# Mutating a minibinder against a Sphingobacterium HMA domain-containing protein

The target was an HMA (heavy-metal-associated) domain-containing protein from Sphingobacterium, and the sequence used may be just one domain of it. Its binding site consisted mainly of an exposed β-strand and the helix beside it.

Target sequence: MEKLIFETDVRCSSFFEKIHVAVKKVKGISTWTLDLDSAYRLLTVEGKSLDYKEIINQLSMHGVDANRLYEE

Starting minibinder, 73 residues: MSLAEIFDAAKRIVRREAPGSHRATLQLSIEYPLVIRFYYPGGEEVRVAISAFDPRRVLREARRQARLIRARQ

This is the structural model for those sequences.
């Protein structure tokens, strides 16, 4: 099980559906978590065989800009 | 209700019933459940597990959990 952490430009809860739709298009994701009240606006993605480039691509296609921070 | 509407409604309930949360997260599993967490300085949390099919249970649970936290403060 892998965990990837992204810094995002998400500013409010209206982005939740955009993230949900984007994440559903990426193979291997089981869970995503968004921290809206931190200064970092971190998106954590958990799953198997995760392709971080595809995650960034799908998020971008749905209006969410994200950069990978580090892995855990 | 949309995810945004559910989160915002739960936040309003928790902030009214147990003020003082400094951080909230939303977690969604592709397979379920949806989980909202509110964190407090004492290390306590309000945890609301959301069924995709029953927003009313989510909001009722948010109130219940917030009142339990408030009672411990």
């Amino acid at each position: 099980m892998e965990k990837l952490i992204f810094e995002t430009d998400v500013r409010c809860s209206s982005f939740f559906e955009k993230i949900h739709v984007a994440v559903k298009k990426v193979k291997g994701i089981s869970t995503w978590t968004l921290d809206l009240d931190s200064a970092y606006r971190l998106l954590t993605v958990e799953g198997k065989s995760l392709d971080y480039k595809e995650i960034i691509n799908q998020l971008s296609m749905h209006g969410v800009d994200a950069n990978r921070l580090y892995e855990e | 209700m949309s995810l945004a509407e559910i989160f915002d409604a739960a936040k309003r309930i928790v902030r009214r019933e147990a003020p003082g949360s400094h951080r909230a997260t939303l977690q969604l599993s592709i397979e379920y459940p949806l989980v909202i967490r509110f964190y407090y300085p004492g290390g306590e949390e309000v945890r609301v597990a959301i069924s995709a099919f029953d927003p009313r249970r989510v909001l009722r649970e948010a109130r219940r959990q917030a009142r339990l936290i408030r009672a411990r403060q």

All structures and effects on binding described here were computed predictions, and none was measured.

In the starting design, the binder's first strand paired with the target's strand: binder Leu26, Leu28 and the following loop residue Ile30 made backbone hydrogen bonds with target Leu34, Trp32 and Ser30, respectively. The binder's first helix laid Leu3 and Phe7 against target Phe16, and binder Arg23 formed a salt bridge with target Asp35.

Each variant was made from, and compared with, the best design up to that point, called the template.

## Ser2 to Arg and Ala24 to Arg

As a variant of the template, Ser2 to Arg with Ala24 to Arg was predicted to be a weaker binder. Binder Ser2 had only grazed target Glu17, while Ala24 had made a backbone hydrogen bond to target Asp37. Arginines might seem suited to these acidic neighbours, but the variant could not be placed reliably on the target, so its contacts offered no explanation. Both mutations were dropped.

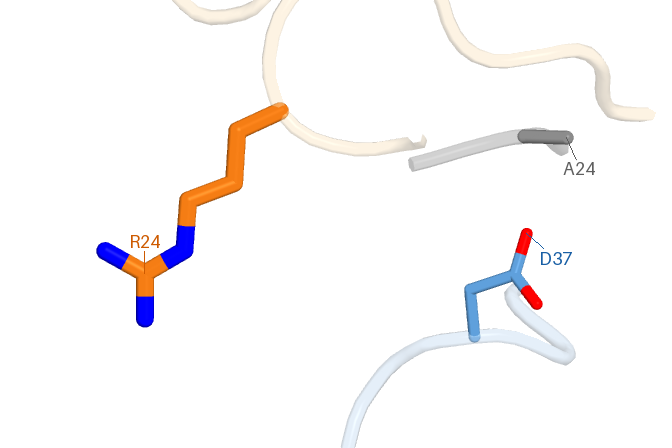
Ala24 to Arg near target Asp37, with the variant laid onto the template's pose, the old side chain in gray, the new one in orange and the target in blue. Each close-up shows one of several predicted models, with close polar atoms joined by dashes; the text counts only contacts that most of the models share.

## Ala18 to Leu, Ser21 to Phe, Thr25 to Val and Ala49 to Thr

Set against the template, Ala18 to Leu, Ser21 to Phe, Thr25 to Val and Ala49 to Thr together matched it in predicted binding. Only position 25 touched the target consistently, and valine rested on target Asp35 as the similarly shaped threonine had. Binder Ser29 gained a hydrogen bond to target Thr31, while binder Arg23 stopped packing against target Asp35. The template was unchanged.

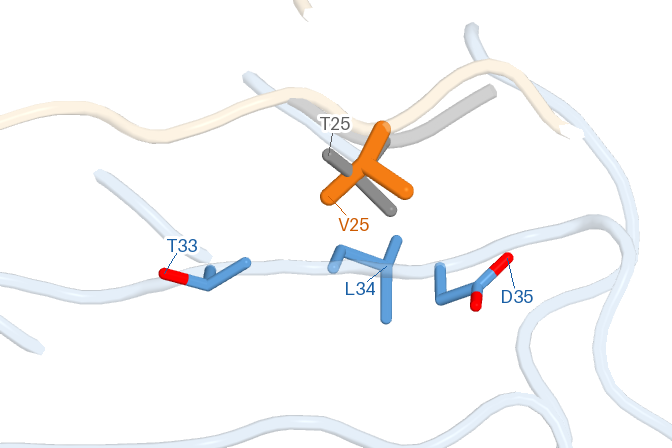
Thr25 to Val beside target Thr33, Leu34 and Asp35.

## Leu28 to Val

Variant Leu28 to Val behaved in the model as an improved binder. Leucine had touched target His20 and Trp32, whereas valine kept only the packing and backbone hydrogen bond with Trp32. Binder Gln27 gained a hydrogen bond to target Thr33, and binder Arg23 reached target Asp37. Valine is smaller and β-branched, a shape that favors strands, so it may have let the paired strands settle together better. This variant became the template.

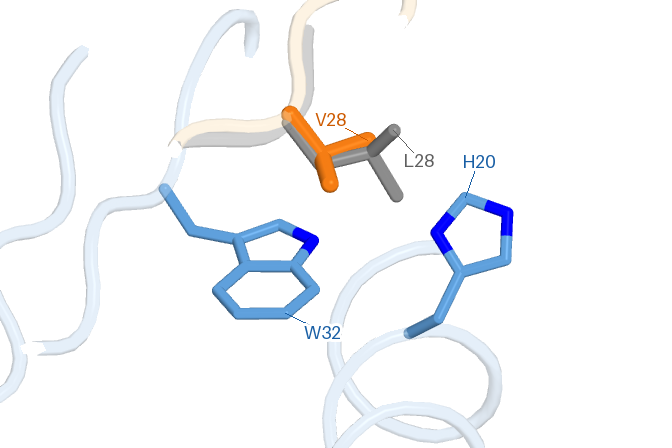
Leu28 to Val beside target His20 and Trp32.

## Leu26 to Ile, Tyr32 to Asp and Ile69 to Phe

For Leu26 to Ile, Tyr32 to Asp and Ile69 to Phe, the prediction flagged an affinity gain. Like leucine, binder Ile26 lay against target Phe16 and Trp32 and paired with target Leu34. The other two positions made no lasting contact. The hydrogen bond from binder Ser29 to target Thr31 appeared, and that from binder Gln27 to target Thr33 disappeared. Another β-branched strand residue may have helped, but its effect was not isolated. All three mutations were carried forward.

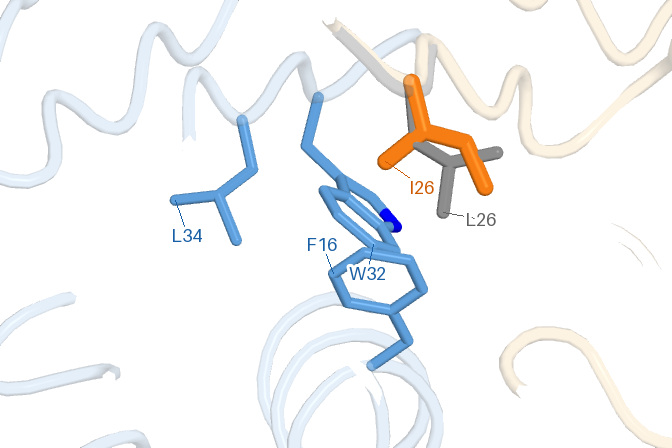
Leu26 to Ile with target Phe16, Trp32 and Leu34.

## Thr25 to Val and Ile50 to Gly

Thr25 to Val with Ile50 to Gly was predicted to make a stronger binder than the template. Valine again replaced threonine against target Asp35, position 50 in the binder's third strand had no steady target contact, and binder Ile30 gained one with target Lys24. Since Thr25 to Val had earlier belonged to a neutral set, the gain may have depended on the glycine or on the changed background. Both mutations were kept.

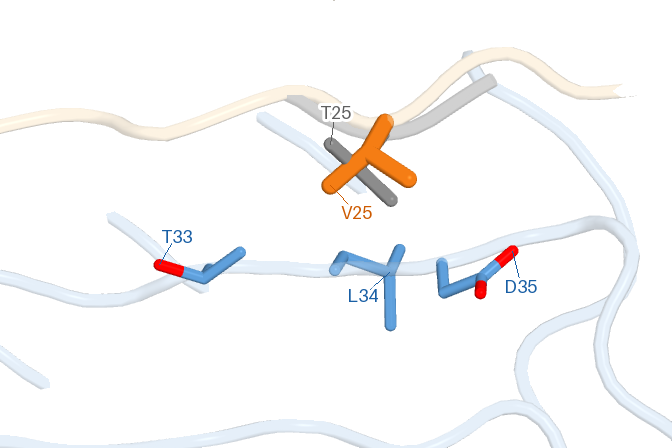
Thr25 to Val with target Thr33, Leu34 and Asp35.

## Asp8 to Glu, Ser21 to Phe, Gln27 to Thr and Glu45 to Gln

The set Asp8 to Glu, Ser21 to Phe, Gln27 to Thr and Glu45 to Gln outperformed the template in computed binding. In the binder's first helix, the longer Glu8 kept the hydrogen bond to target Ser13 and also packed against it. At binder position 27, packing with target Thr31 and Thr33 gave way to a hydrogen bond to Thr33, plausibly a good use of threonine's hydroxyl and strand preference. Positions 21 and 45 lacked steady target contacts. All four entered the template, with their separate contributions unresolved.

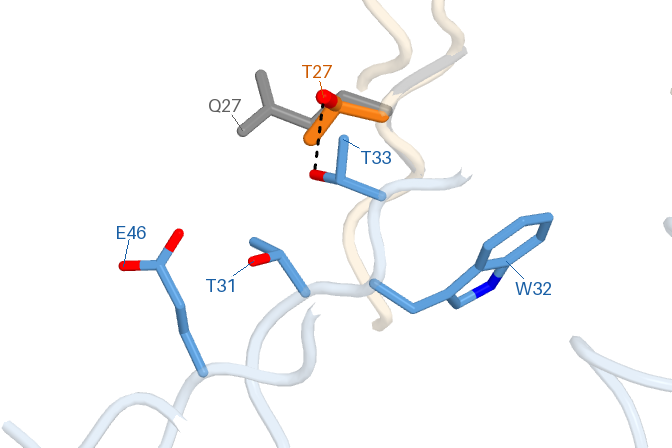
Gln27 to Thr with target Thr31, Trp32, Thr33 and Glu46.

## Glu8 to Thr, Val25 to Ala, Ile26 to Met and Ser29 to Phe

The variant carrying Glu8 to Thr, Val25 to Ala, Ile26 to Met and Ser29 to Phe was modelled as a severely compromised binder. Binder Thr8 scarcely reached target Ser13, and their hydrogen bond was absent. Binder Ala25 and Met26 kept their predecessors' contacts, and Phe29 leaned on target Thr31. Losing the hydrogen bond along with two β-branched strand residues may have loosened both helix and strand. The variant was discarded.

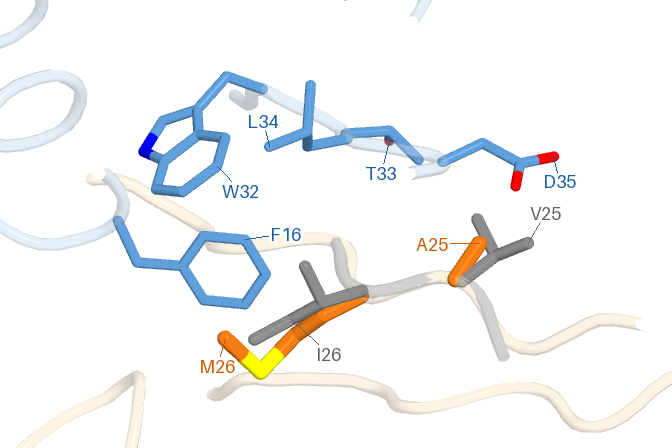
Ile26 to Met and Val25 to Ala with target Phe16 and Trp32 through Asp35.

## Pro33 to Asp and Pro41 to Glu

Pro33 to Asp with Pro41 to Glu registered as a predicted affinity gain. Neither position, both in the binder's second strand, held a target contact before or after. However, binder Asp32 now hydrogen-bonded to target His20, and binder Thr27 and Val28 gained packing with target Thr31 and His20, respectively. Proline restricts the backbone and lacks an amide hydrogen, so removing one or both may have let nearby residues fit better. Both mutations were retained.

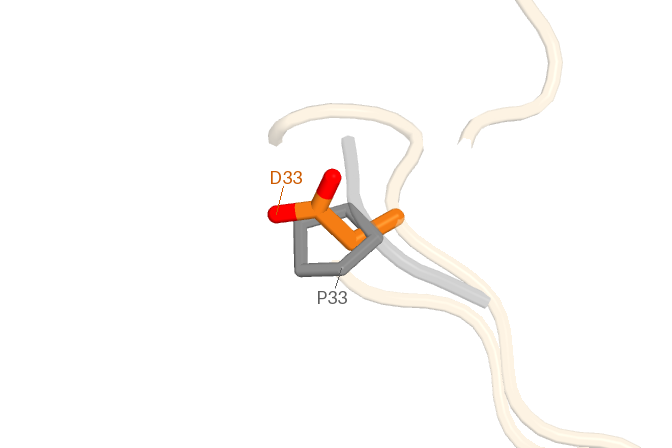
Pro33 to Asp, with no target residue near enough to be drawn.

## Ala4 to Met

As a variant of the template, Ala4 to Met was predicted to be an equally effective binder. In the first helix, alanine had touched target Ser13 and made a backbone hydrogen bond to target Glu17. Methionine extended the packing to target Ser14 but lacked that bond, perhaps an even trade. Alanine stayed.

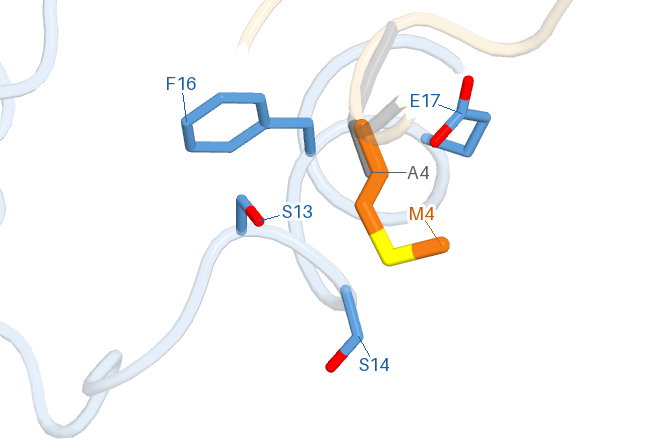
Ala4 to Met with target Ser13, Ser14, Phe16 and Glu17.

## Arg23 to Ala, Ile26 to Phe and Val28 to His

Together, Arg23 to Ala, Ile26 to Phe and Val28 to His underperformed the template in predicted binding. Alanine could not form the salt bridge to target Asp35. Both new rings touched target Trp32 and strand pairing survived, but binder Asp32 lost its hydrogen bond to target His20 and its salt bridge with target Lys24. Lost charge pairing, crowding by the rings, or both could have been responsible. None was kept.

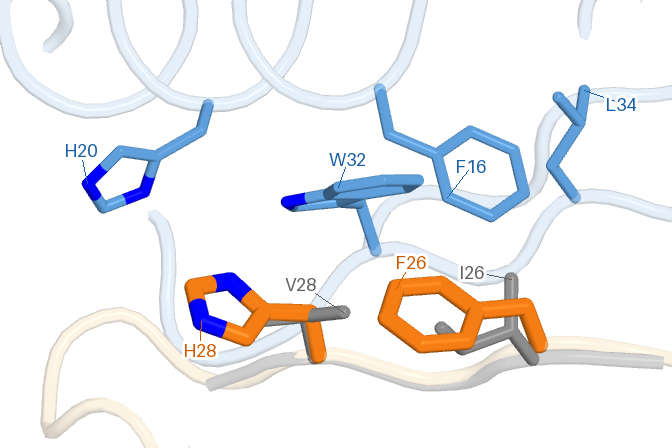
Val28 to His and Ile26 to Phe with target Phe16, His20, Trp32 and Leu34.

## Phe7 to Val, Val25 to His, Val28 to Leu and Ser29 to His

With Phe7 to Val, Val25 to His, Val28 to Leu and Ser29 to His, the design behaved in the model as a far weaker binder. Binder Val7 kept contact with target Phe16 but exchanged target Ser13 for Leu36. Binder His25 and His29 added packing along the target strand, and Leu28 kept valine's partners. Elsewhere, binder Leu3 left target His20 and binder Glu8 lost its hydrogen bond to target Ser13, suggesting a shifted helix. Reversing the favorable Leu28 to Val may also have hurt. The template stood.

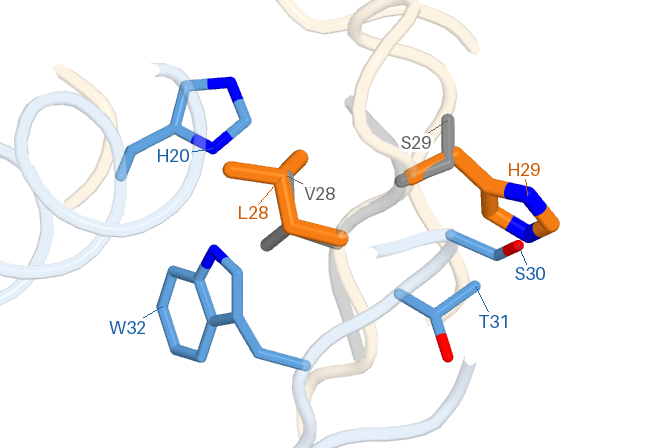
Val28 to Leu and Ser29 to His with target His20, Ser30, Thr31 and Trp32.

## Ser29 to Tyr

For Ser29 to Tyr, the prediction indicated little change in affinity. At the end of the first strand, serine had only brushed target His20, Ser30 and Thr31. Tyrosine settled against Thr31, while binder Ile30 traded packing with target Ile29 and Ser30 for target Val23. This tolerance suggested that a ring at position 29 was not by itself the cause of the earlier large losses. Serine was retained.

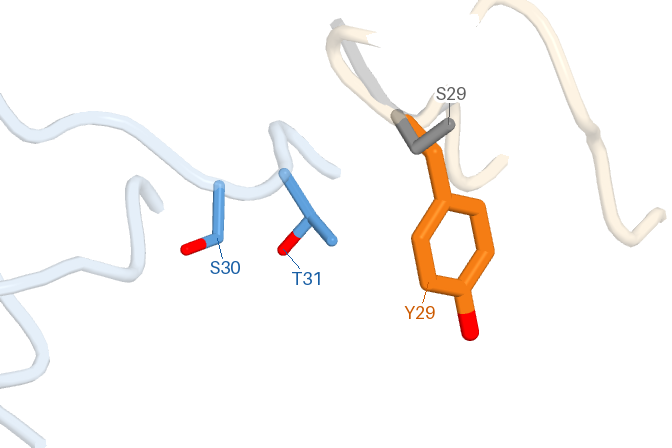
Ser29 to Tyr beside target Ser30 and Thr31.

## Leu3 to Asn and Ile30 to Gln

Leu3 to Asn with Ile30 to Gln was expected from the model to bind more weakly than the template. Binder Asn3 still touched target Phe16 but lost leucine's packing with target His20 and its backbone hydrogen bond to target Glu17. Binder Gln30 kept isoleucine's contacts, reached target Lys24 and added hydrogen bonds to the backbone of target Val23 and Ile29. Burying polar groups costs them their bonds to water, which these additions may not have repaid. The pair was dropped.

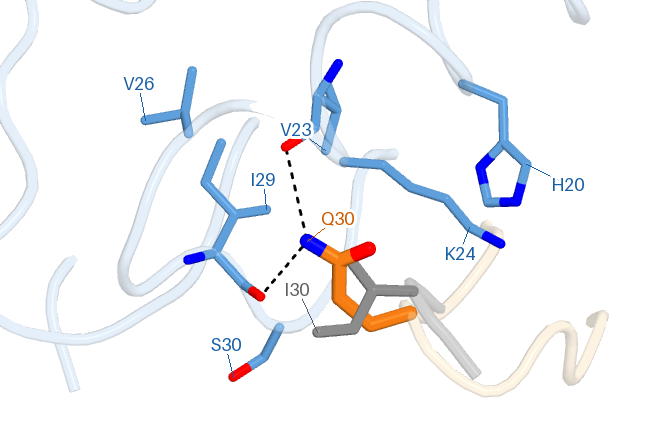
Ile30 to Gln with target His20, Val23, Lys24, Val26, Ile29 and Ser30.

## Phe7 to Trp, Ile26 to Leu and Thr27 to Gln

The set Phe7 to Trp, Ile26 to Leu and Thr27 to Gln matched the template in computed binding. Binder Trp7 covered target Ser13 and Phe16 as phenylalanine had. Binder Leu26 kept isoleucine's contacts and added target Trp32, and binder Gln27 still hydrogen-bonded to target Thr33. Each replacement preserved its position's chemical character, which probably explained the tie. The template did not change.

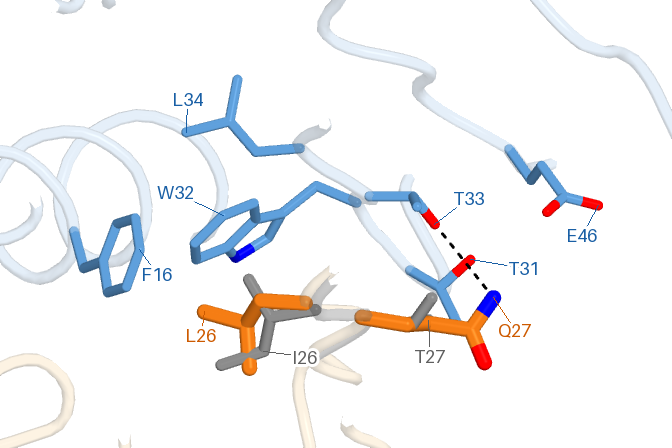
Ile26 to Leu and Thr27 to Gln with target Phe16, Thr31 through Leu34, and Glu46.

## Leu3 to Ile and Phe7 to Tyr

Variant Leu3 to Ile with Phe7 to Tyr was modelled as a binder equivalent to the template. Isoleucine reproduced leucine's contacts with target Phe16, Glu17 and His20, while tyrosine kept target Ser13 and Phe16 and also reached Leu36. This patch appeared to accept similar aliphatic and aromatic partners. Neither mutation was adopted.

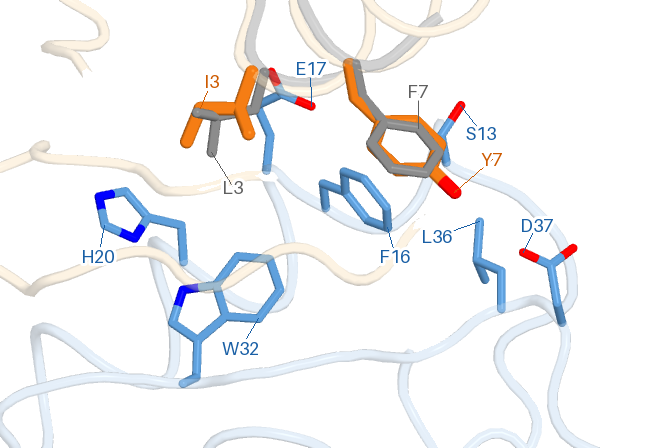
Leu3 to Ile and Phe7 to Tyr with target residues including Ser13, Phe16, Glu17, His20 and Leu36.

## Ser2 to Asn and Ile26 to Val

Ser2 to Asn with Ile26 to Val registered as about neutral for predicted affinity. Near the binder's N-terminus, asparagine packed against target Glu17 where serine had made a hydrogen bond. Binder Val26, still hydrophobic and β-branched, preserved the contacts with target Phe16 and Leu34 and also touched Trp32. The template remained as it was.

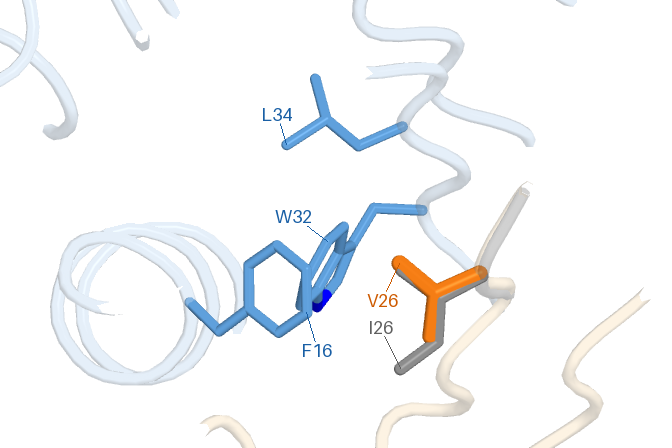
Ile26 to Val with target Phe16, Trp32 and Leu34.

## Ala4 to Glu and Phe7 to Asn

As a variant of the template, Ala4 to Glu with Phe7 to Asn was predicted to be a weaker binder. Binder Glu4 touched target Ser13 and Ser14 but lost the backbone bond to Glu17, as the neutral methionine had. Binder Asn7 kept target Phe16 but lost Ser13. A new salt bridge between binder Lys11 and target Asp37 did not compensate. The missing aromatic ring was a plausible cause, although placing a negative charge near target Glu17 may also have mattered. Both mutations were discarded.

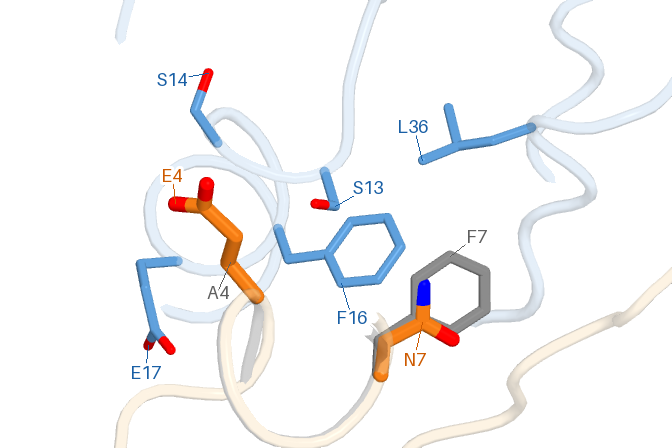
Ala4 to Glu and Phe7 to Asn with target Ser13, Ser14, Phe16, Glu17 and Leu36.

## The final design and what the predictions favored

The best design was the template produced by Pro33 to Asp and Pro41 to Glu. It also carried Glu8, Phe21, Val25, Ile26, Thr27, Val28, Asp32, Gln45, Gly50 and Phe69 from earlier variants. It was predicted to bind far better than the starting design, with a confidently modelled interface.

Final sequence: MSLAEIFEAAKRIVRREAPGFHRAVITVSIEDDLVIRFYYEGGEQVRVAGSAFDPRRVLREARRQARLFRARQ

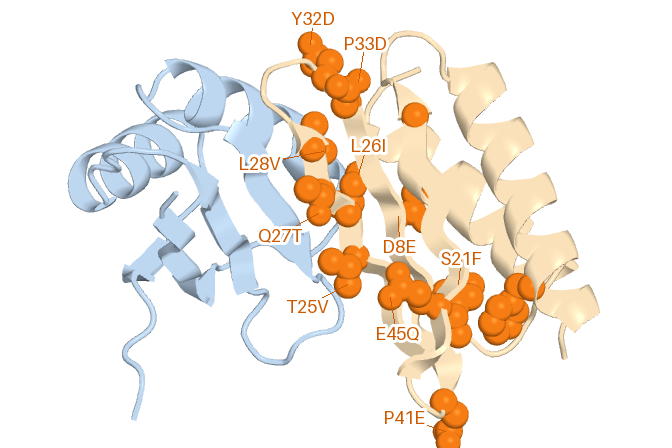
The final complex, with the target in pale blue, the binder in pale orange and the side chains that differ from the start as orange spheres.

The predictions favored a binder that paired with the target's exposed strand through the backbone of positions 26, 28 and 30. The clearest preference, isolated by a single mutation, was valine over leucine at binder position 28, against target Trp32. Position 26, against target Phe16, accepted isoleucine, leucine or valine. Position 27 accepted threonine or glutamine, each able to hydrogen-bond to target Thr33, and the best design kept valine at 25 and isoleucine at 30.

On the binder's first helix, the predictions favored covering target Phe16 with leucine or isoleucine at position 3 and an aromatic ring at position 7. Around this hydrophobic centre, binder Glu8 bonded to target Ser13, binder Arg23 to target Asp35, and binder Asp32 to target His20 and Lys24. Residues outside the interface mattered too, since replacing the two second-strand prolines together improved predicted binding.

Extra bulk at binder position 4 or 29 brought no predicted gain by itself. The other cautions came from combined mutations and were therefore less certain. The predictions disfavored variants that put polar residues at 3 and 30, removed the ring at 7, placed threonine at 8 or alanine at 23, introduced arginines at 2 and 24, or used alanine or histidine at 25, methionine or phenylalanine at 26, or histidine at 28.